Student: How does a nanobody grip a surface where greasy side chains lie right beside charged ones? The target is a VRR-NUC domain-containing protein from metagenomes.

Target sequence: MKRKDRFKIRITENNVKRLVKDYLDIKGYFHFPITQGLGAYKGIPDRIAVKNGKTIYIEVKKPGGKQSEHQIKFQVDLERAGGEYILITCFEDLINKII

Starting nanobody: QVQLQESGGGLVQAGGSLRLSCAVSGIIFSDYYVYWYRQAPGKQRELVAIISTDDLAAYADSAKGRFTISRDNTKNTVYLQMDNLKPEDTAVYYCNALGDDDDYWGQGTQVTVSS

This is the structural model for those sequences.
């Protein structure tokens, strides 16, 4: 049974991914998704966005969603190397974290 | 059955104002992100404004400062207030509701801005 029934609706991770894509477009970022497959780096985030020489790594979750252990490790390693990692679960995250 | 119905379009002189409405049945708008898009003849459809489930908004540069998106969840309706209209705002305007991996579109309303 799909989560959508006639009396209830929920925001899914795919909905947030589209919201992120559209927001990055409207804010003028160069961005693209990261396609994962066999041999992909564990915990790699969903999208890279670049503007004004700054690169951000964007992980997307549905509202209330949490990172996996591999994603947390990726974030720690990336930030220690000086990279910028952003977790987005909703529109408020976008407007507060991605200018 | 989900239906989105845009209204409020028409012919207006440059510098004028219009308020577009998007009324929906079959879903609860408060659970959806809502977008306004527009498409001028011979051009690709472009995003104009977004309103979140928490009524936070973002705008394309072409609309910023002139357009305001809002919603009234008691009427299950989203609005686009368009002020200081310019001939380049001439387009068909569409509302779009996004939630539960579904993507609902209205039929569009024509806005024509004369100089």
């Amino acid at each position: 049974m799909k989560r959508k029934d006639r009396f209830k609706i929920r925001i899914t991770e795919n909905n947030v991914k589209r919201l992120v894509k559209d927001y990055l477009d409207i804010k003028g970022y160069f961005h693209f998704p990261i396609t994962q497959g066999l041999g992909a780096y564990k915990g790699i985030p969903d999208r890279i966005a670049v503007k004004n020489g700054k690169t951000i790594y964007i992980e997307v979750k549905k509202p209330g969603g949490k990172q996996s252990e591999h994603q947390i490790k990726f974030q720690v390693d990336l930030e220690r190397a000086g990279g910028e990692y952003i977790l987005i679960t909703c529109f408020e995250d976008l407007i507060n974290k991605i200018i | 059955q989900v239906q989105l119905q845009e209204s409020g379009g028409g012919l207006v002189q440059a510098g004028g104002s219009l308020r577009l409405s998007c009324a929906v049945s079959g879903i609860i708008f408060s659970d959806y992100y809502v977008y306004w898009y527009r498409q001028a003849p011979g051009k690709q459809r472009e995003l104009v404004a977004i309103i979140s489930t928490d009524d936070l908004a973002a705008y394309a540069d072409s609309a910023k400062g002139r357009f305001t998106i809002s919603r009234d969840n008691t009427k299950n309706t989203v609005y686009l207030q368009m002020d200081n209209l310019k001939p380049e705002d001439t387009a068909v305007y569409y509302c779009n509701a996004l939630g539960d991996d579904d993507d609902y579109w209205g039929q569009g309303t024509q806005v024509t801005v004369s100089s």

Tutor: It has to cover the nonpolar parts while leaving the charges a partner or access to water. The target's helices present L19, Y23, I26, F91 and I95 among R18, D22, K27 and E92, with a loop around I11 nearby. Numbering is sequential along each chain, not an antibody scheme. All structures and binding effects here are computed, and none of these binders has been made or tested.

Student: What do Y32W, Y59F and D100N do together?

Tutor: Binder Y32 rests on target I9, and Y59 grazes I26. Binder D100 pairs with target R3, touches K4 and I9, and makes backbone hydrogen bonds to R10 and N15. The variant is predicted to be harmless, with no gain either. W32 only brushes target I11, while N100 loses the salt bridge but adds a hydrogen bond to the R10 backbone, so the effects may cancel. The starting design stays.

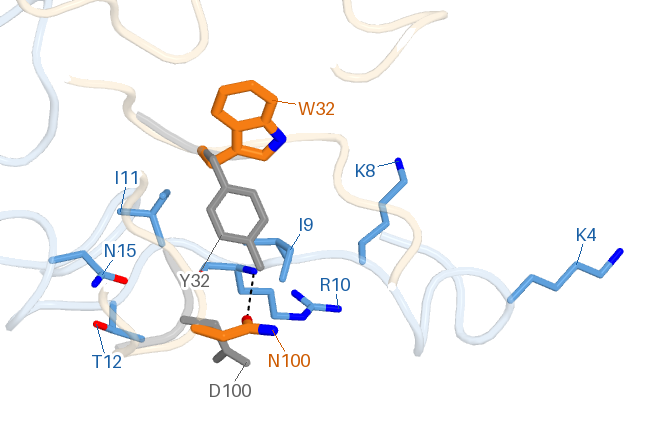
D100N and Y32W near target I9, R10, I11 and N15, with old side chains gray, new ones orange and target residues blue. Each close-up shows one of several predicted models, with close polar atoms joined by dashes; the description keeps to bonds found in a majority of the models.

Student: And S52A, A58E and D103E?

Tutor: Binder S52 touches target F91, A58 touches Y23, and D103 pairs with R18. Computed binding falls sharply, and no reliable pose emerges. A carboxylate at 58 may suit its largely nonpolar surroundings poorly, but any of the three could be responsible.

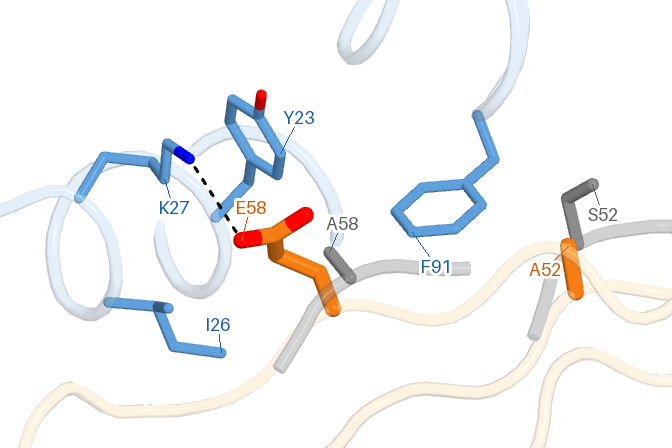
A58E and S52A with target Y23, I26, K27 and F91.

Student: What about Y59F alone?

Tutor: The tyrosine only grazes target I26. This substitution is predicted to be harmful. Phenylalanine grazes it too, while binder T53 leaves target I11 and D101 loses its backbone hydrogen bond to N15. The local contacts don't explain those distant losses.

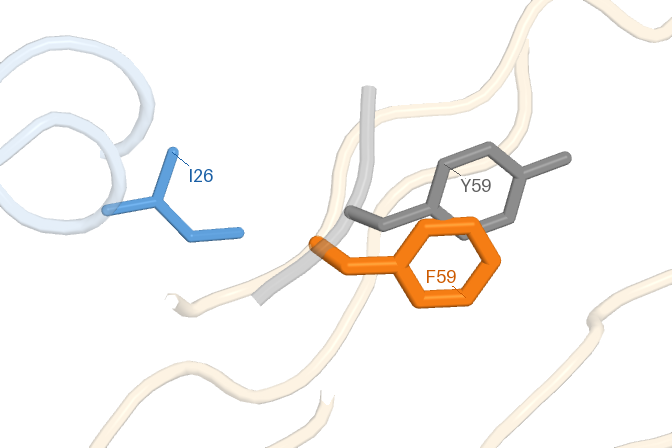
Y59F beside target I26.

Student: What happens with L56R?

Tutor: Binder L56, in CDR2, lies against target F91, E92 and I95. Arginine is predicted to destabilize the complex, and the pose is too uncertain to read. Despite the nearby glutamate, this patch probably prefers a compact hydrocarbon.

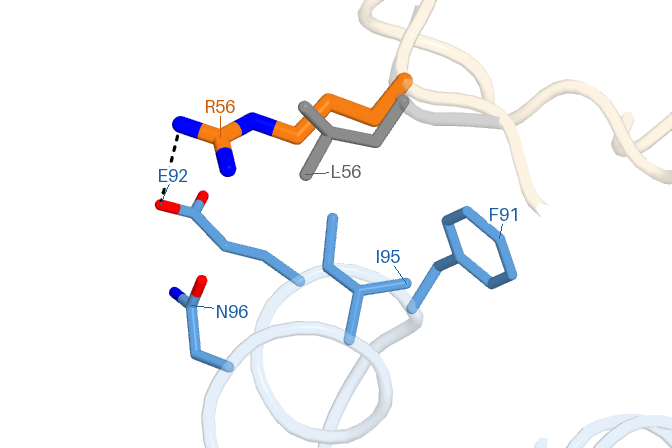
L56R with target F91, E92 and I95.

Student: How about D55S, L98F and G99Y?

Tutor: Binder D55 has no lasting contact. In CDR3, L98 touches target N15 and R18, and G99 skims the I9 to I11 loop and N15. Computed binding goes up, making this the best design so far. The pose shifts: F98 covers target R18 and L19, Y99 touches I9 and hydrogen-bonds to its backbone, and I50 reaches I26. Some contacts go, including the hydrogen bond from binder Y37 to target R18. The added rings plausibly bury more surface, though the credit belongs to all three substitutions together.

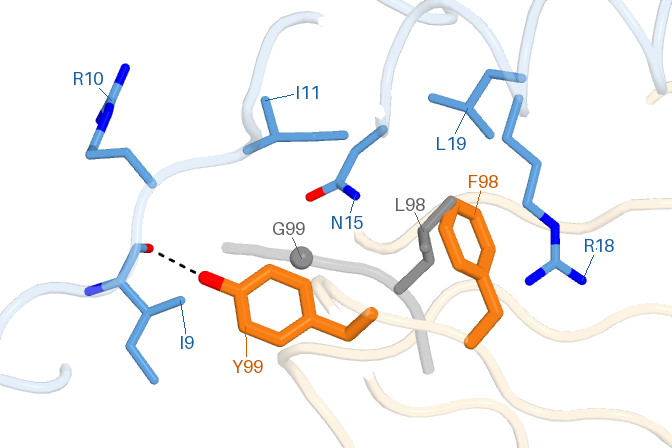
G99Y and L98F with target I9, R10, I11, N15, R18 and L19.

Student: On that design, what does L56S do?

Tutor: The leucine now touches target F91 and E92. Serine is predicted to be very harmful. It reaches only F91, and binder D54 ends up near the like charge of target E92. A small polar side chain probably leaves this patch poorly covered.

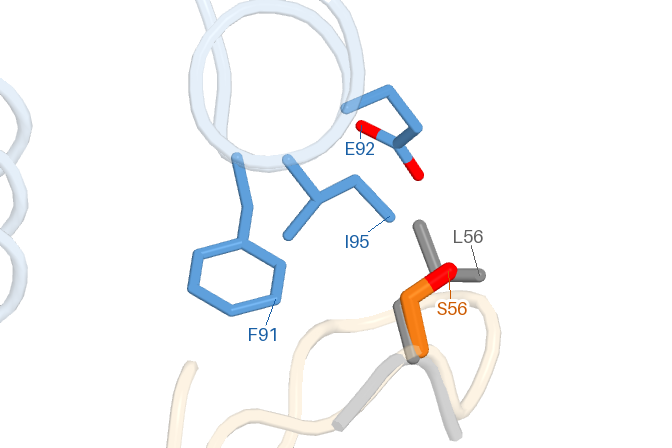
L56S with target F91, E92 and I95.

Student: And Y35I, L56R and F98Y together?

Tutor: Binder Y35 lies against target D22 and hydrogen-bonds to it, L56 touches F91 and E92, and F98 covers R18 and L19. The set is predicted to destabilize the complex severely. R56 does form a salt bridge with target E92, but I35 cannot hydrogen-bond to D22 and Y98 loses L19. The new ion pair apparently cannot repay those losses.

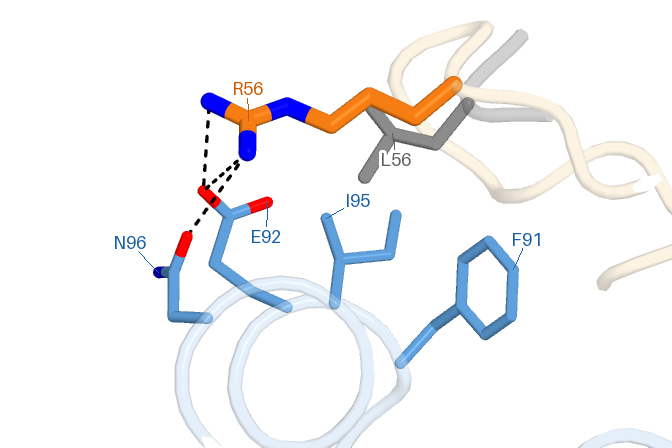
L56R with target F91, E92 and I95.

Student: What about Y35F by itself?

Tutor: That removes just the hydroxyl bonded to target D22. Computed binding drops steeply. The ring still touches D22, and now R18, but the hydrogen bond is gone and binder Y99 slips off target I9. The likely lesson is that covering a carboxylate is costly unless something replaces the water it loses.

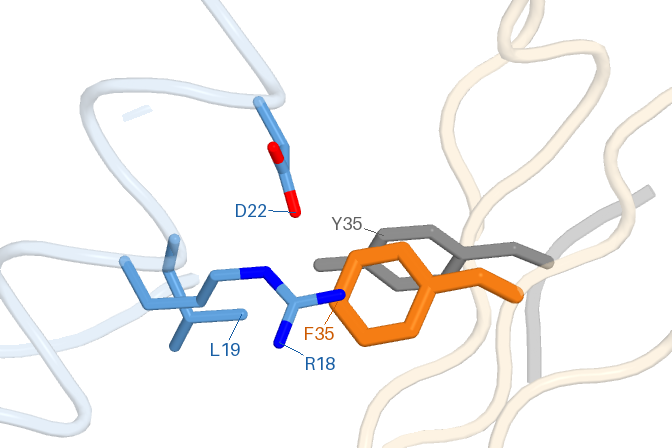
Y35F with target R18, L19 and D22.

Student: What does Y59V do?

Tutor: Binder Y59 makes only glancing contact with target I26 and K27. Valine is predicted to be harmless and is not kept. It grazes the same pair, while binder D61 gains a salt bridge to target K51 and K64 moves away from K27. The ring seems dispensable, which leaves the Y59F result unexplained.

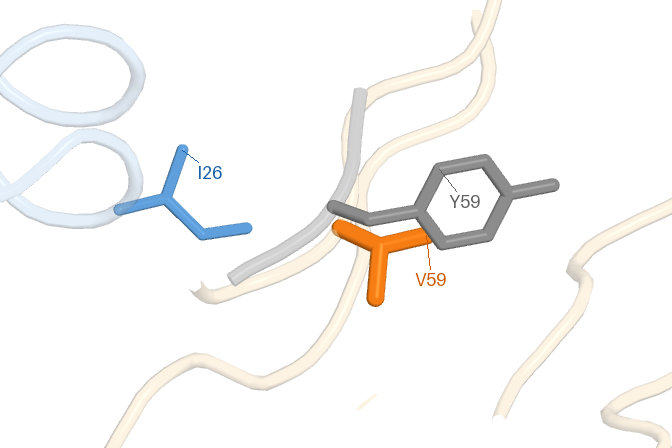
Y59V beside target I26.

Student: How do S30N, Y33P and L56Q fare?

Tutor: Binder S30 has no stable contact, Y33 touches target I11, L19 and F91, and L56 touches F91 and E92. Together they are predicted to do great harm. P33 retains only L19, Q56 touches F91 and I95, and binder Y35 loses its bond to target D22. New hydrogen bonds to target R18 and N14 don't compensate. Proline may also distort the strand leading to Y35.

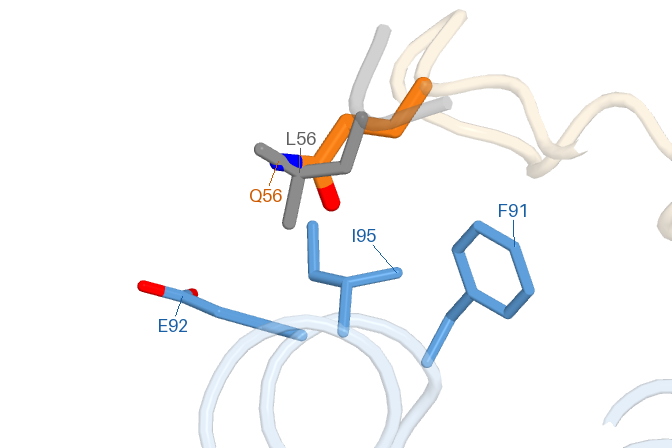
L56Q with target F91, E92 and I95.

Student: And T53P?

Tutor: Binder T53, in CDR2, has no steady hold on the target in this design. Proline is predicted to be helpful and joins the best design so far. It makes no steady contact either, and binder A60 leaves target I26, so contacts don't explain the gain. Proline restricts the backbone and might hold the loop in a useful shape.

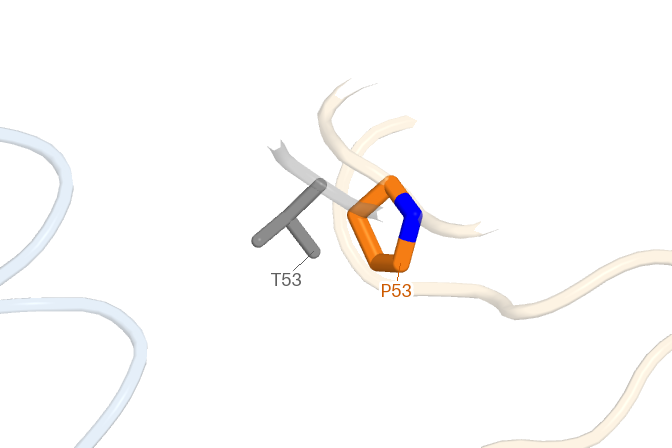
T53P, with no target residue close enough to be drawn.

Student: What about D31S, Y35H and I50R?

Tutor: Binder D31 brushes target F7, Y35 bonds to D22, and I50 sits against D22, I26 and F91. Computed binding goes far down, with no trustworthy pose. Histidine may be too short to replace the tyrosine, and arginine brings charge into a partly greasy spot, but their effects can't be separated.

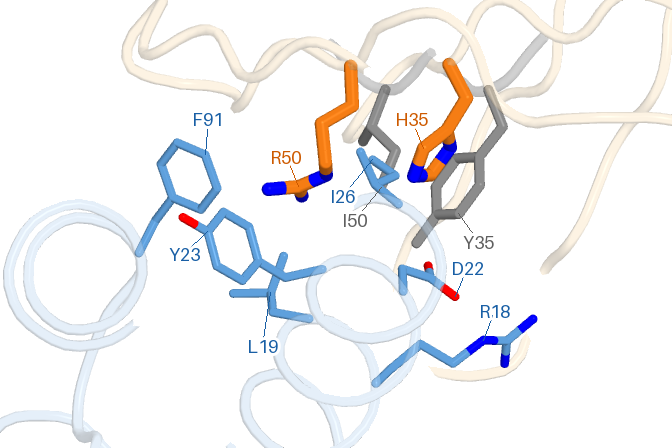
I50R and Y35H with target L19, D22, I26 and F91.

Student: And Y35N, S52I and Y99R?

Tutor: Besides binder Y35 on target D22, these affect S52 on F91 and Y99, which now touches R10 and bonds to its backbone. The variant is predicted to be strongly destabilizing, and its pose is unresolved. Asparagine may not reach D22, and arginine could be repelled by target R10.

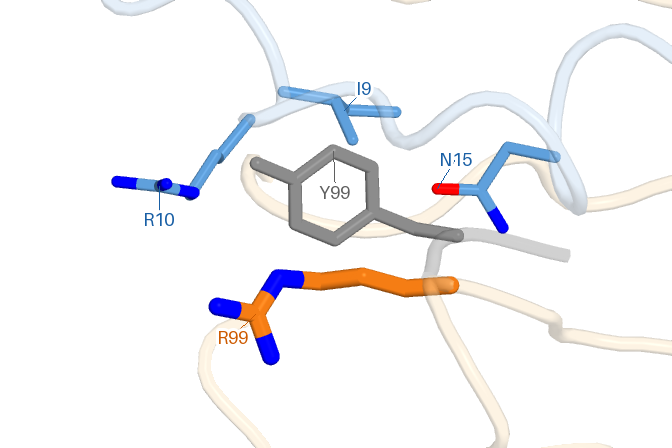
Y99R with target I9, R10 and N15.

Student: What do Y33W, S52M and F98V do?

Tutor: Binder Y33 touches target L19 and F91, S52 touches F91, and F98 spans N15, R18 and L19. Computed binding goes down. W33 trades F91 for N15 and M52 adds L19, but V98 retains only R18. Hydrogen bonds from binder N96 to target R18 and from D100 to N15 also vanish. Valine may be too small to support this part of CDR3.

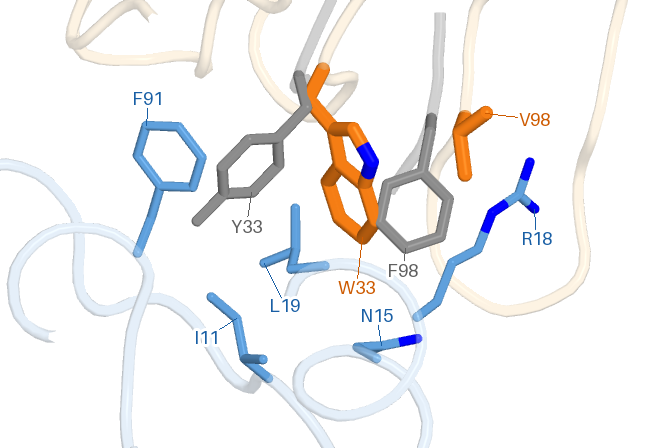
Y33W and F98V with target N15, R18, L19 and F91.

Student: How about A58D, F98L and D100N?

Tutor: Binder A58 touches target Y23, F98 covers N15, R18 and L19, and D100 makes a backbone hydrogen bond to N15. A large loss of computed binding follows. D58 pairs with target K27 and L98 keeps the same neighbors, but N100 only skims the target, and binder I50 leaves D22 and I26. As with A58E, an acid here may disturb nonpolar packing, though neither was tried alone.

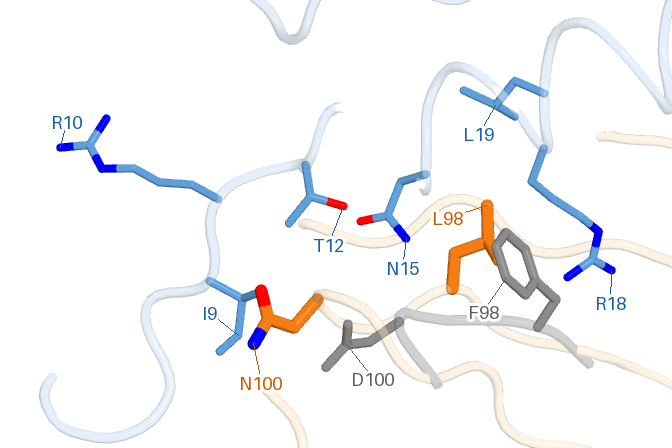
F98L and D100N with target R10, N15, R18 and L19.

Student: And A57T, A58V and D102G?

Tutor: Binder A57 grazes target F91 and I95, A58 touches Y23, and D102 has no persistent contact. These are predicted to stabilize the complex, and all three enter the best design so far. V58 reaches target Y23, I26, K27, F91 and I95, while T57 only grazes I95 and G102 stays clear. Binder D31 also gains a salt bridge to target R6. Valine filling a nonpolar hollow is the likeliest cause, although no variant isolates it.

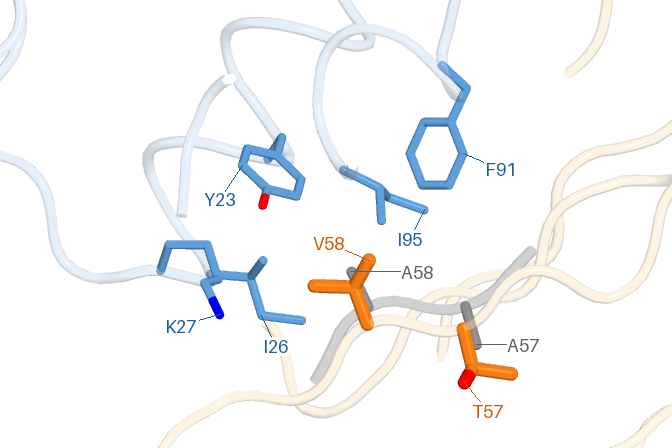
A58V and A57T with target Y23, I26, K27, F91 and I95.

Student: What does F98W do?

Tutor: Binder F98 lies across target N15, R18 and L19. Computed binding holds about level, so phenylalanine stays. Tryptophan covers the same residues, while binder I50 loses touch with target D22. There seems to be room for a larger ring but no reward for it.

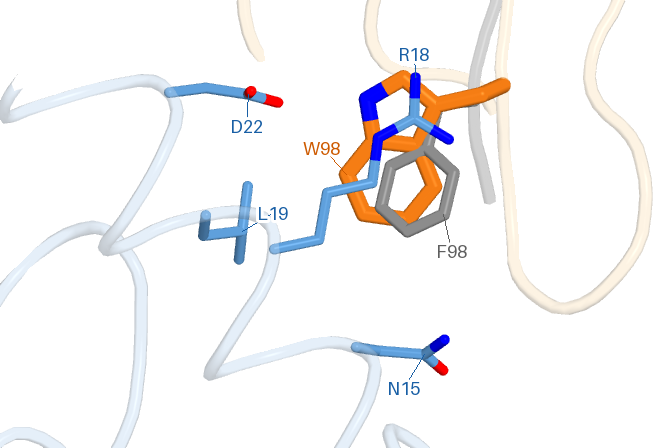
F98W with target N15, R18, L19 and D22.

Student: And Y33F?

Tutor: Binder Y33 rests on target L19 and F91. Losing its hydroxyl is predicted to be harmless, though the substitution isn't adopted. Phenylalanine keeps both contacts, and the bridge from binder D31 to target R6 lapses. Unlike at 35, the ring alone appears to be enough.

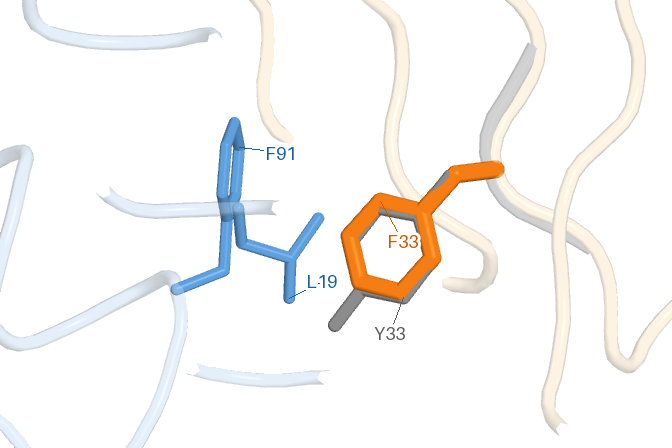
Y33F with target L19 and F91.

Student: What about S30D?

Tutor: Binder S30 just brushes target R6. Computed binding is essentially unchanged, and serine stays. D30 finds no steady partner, and D31 again loses target R6, suggesting that this outlying salt bridge is worth little.

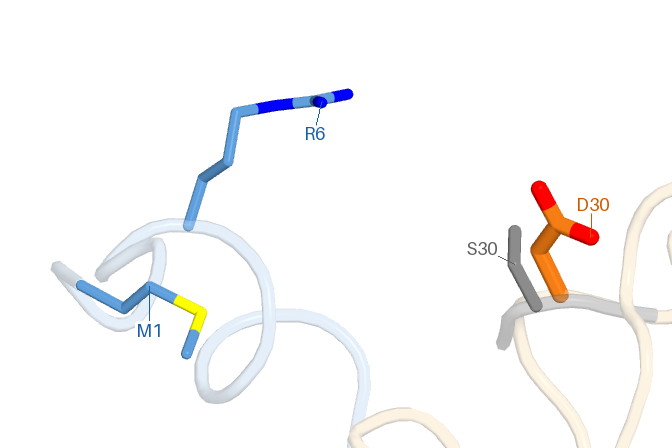
S30D near target M1 and R6.

Student: Which design is best overall?

Tutor: The one carrying T53P, D55S, A57T, A58V, L98F, G99Y and D102G. Its predicted binding is far better than the start's, and its modelled interface is confident.

Final nanobody: QVQLQESGGGLVQAGGSLRLSCAVSGIIFSDYYVYWYRQAPGKQRELVAIISPDSLTVYADSAKGRFTISRDNTKNTVYLQMDNLKPEDTAVYYCNAFYDDGDYWGQGTQVTVSS

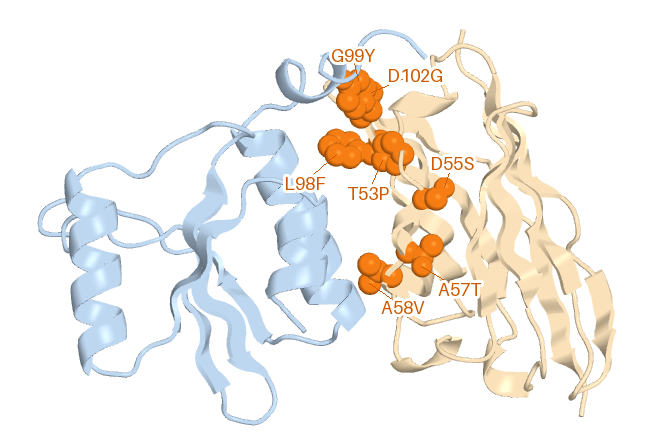
The final complex, with the target pale blue, the binder pale orange and the side chains that differ from the start as orange spheres.

Student: So what does this target want from a binder?

Tutor: The predictions favor nonpolar cover over target Y23, I26, F91 and I95, supplied by binder I50, L56 and V58. They favor tyrosine at binder 35, whose hydroxyl satisfies target D22; these two features have the clearest support from single substitutions at 56 and 35. Around target L19 they favor rings, with tyrosine or phenylalanine at binder 33 and phenylalanine or tryptophan at 98. Binder Y99 covers the target's R10 and I11, N96 and D103 partner R18, and proline at 53 seems to help indirectly.

They disfavor replacing Y35 or putting polar or charged side chains at 56 and, less certainly, acids at 58. Salt bridges to target E92 or K27 do not rescue variants that give up packing or hydrogen bonds elsewhere.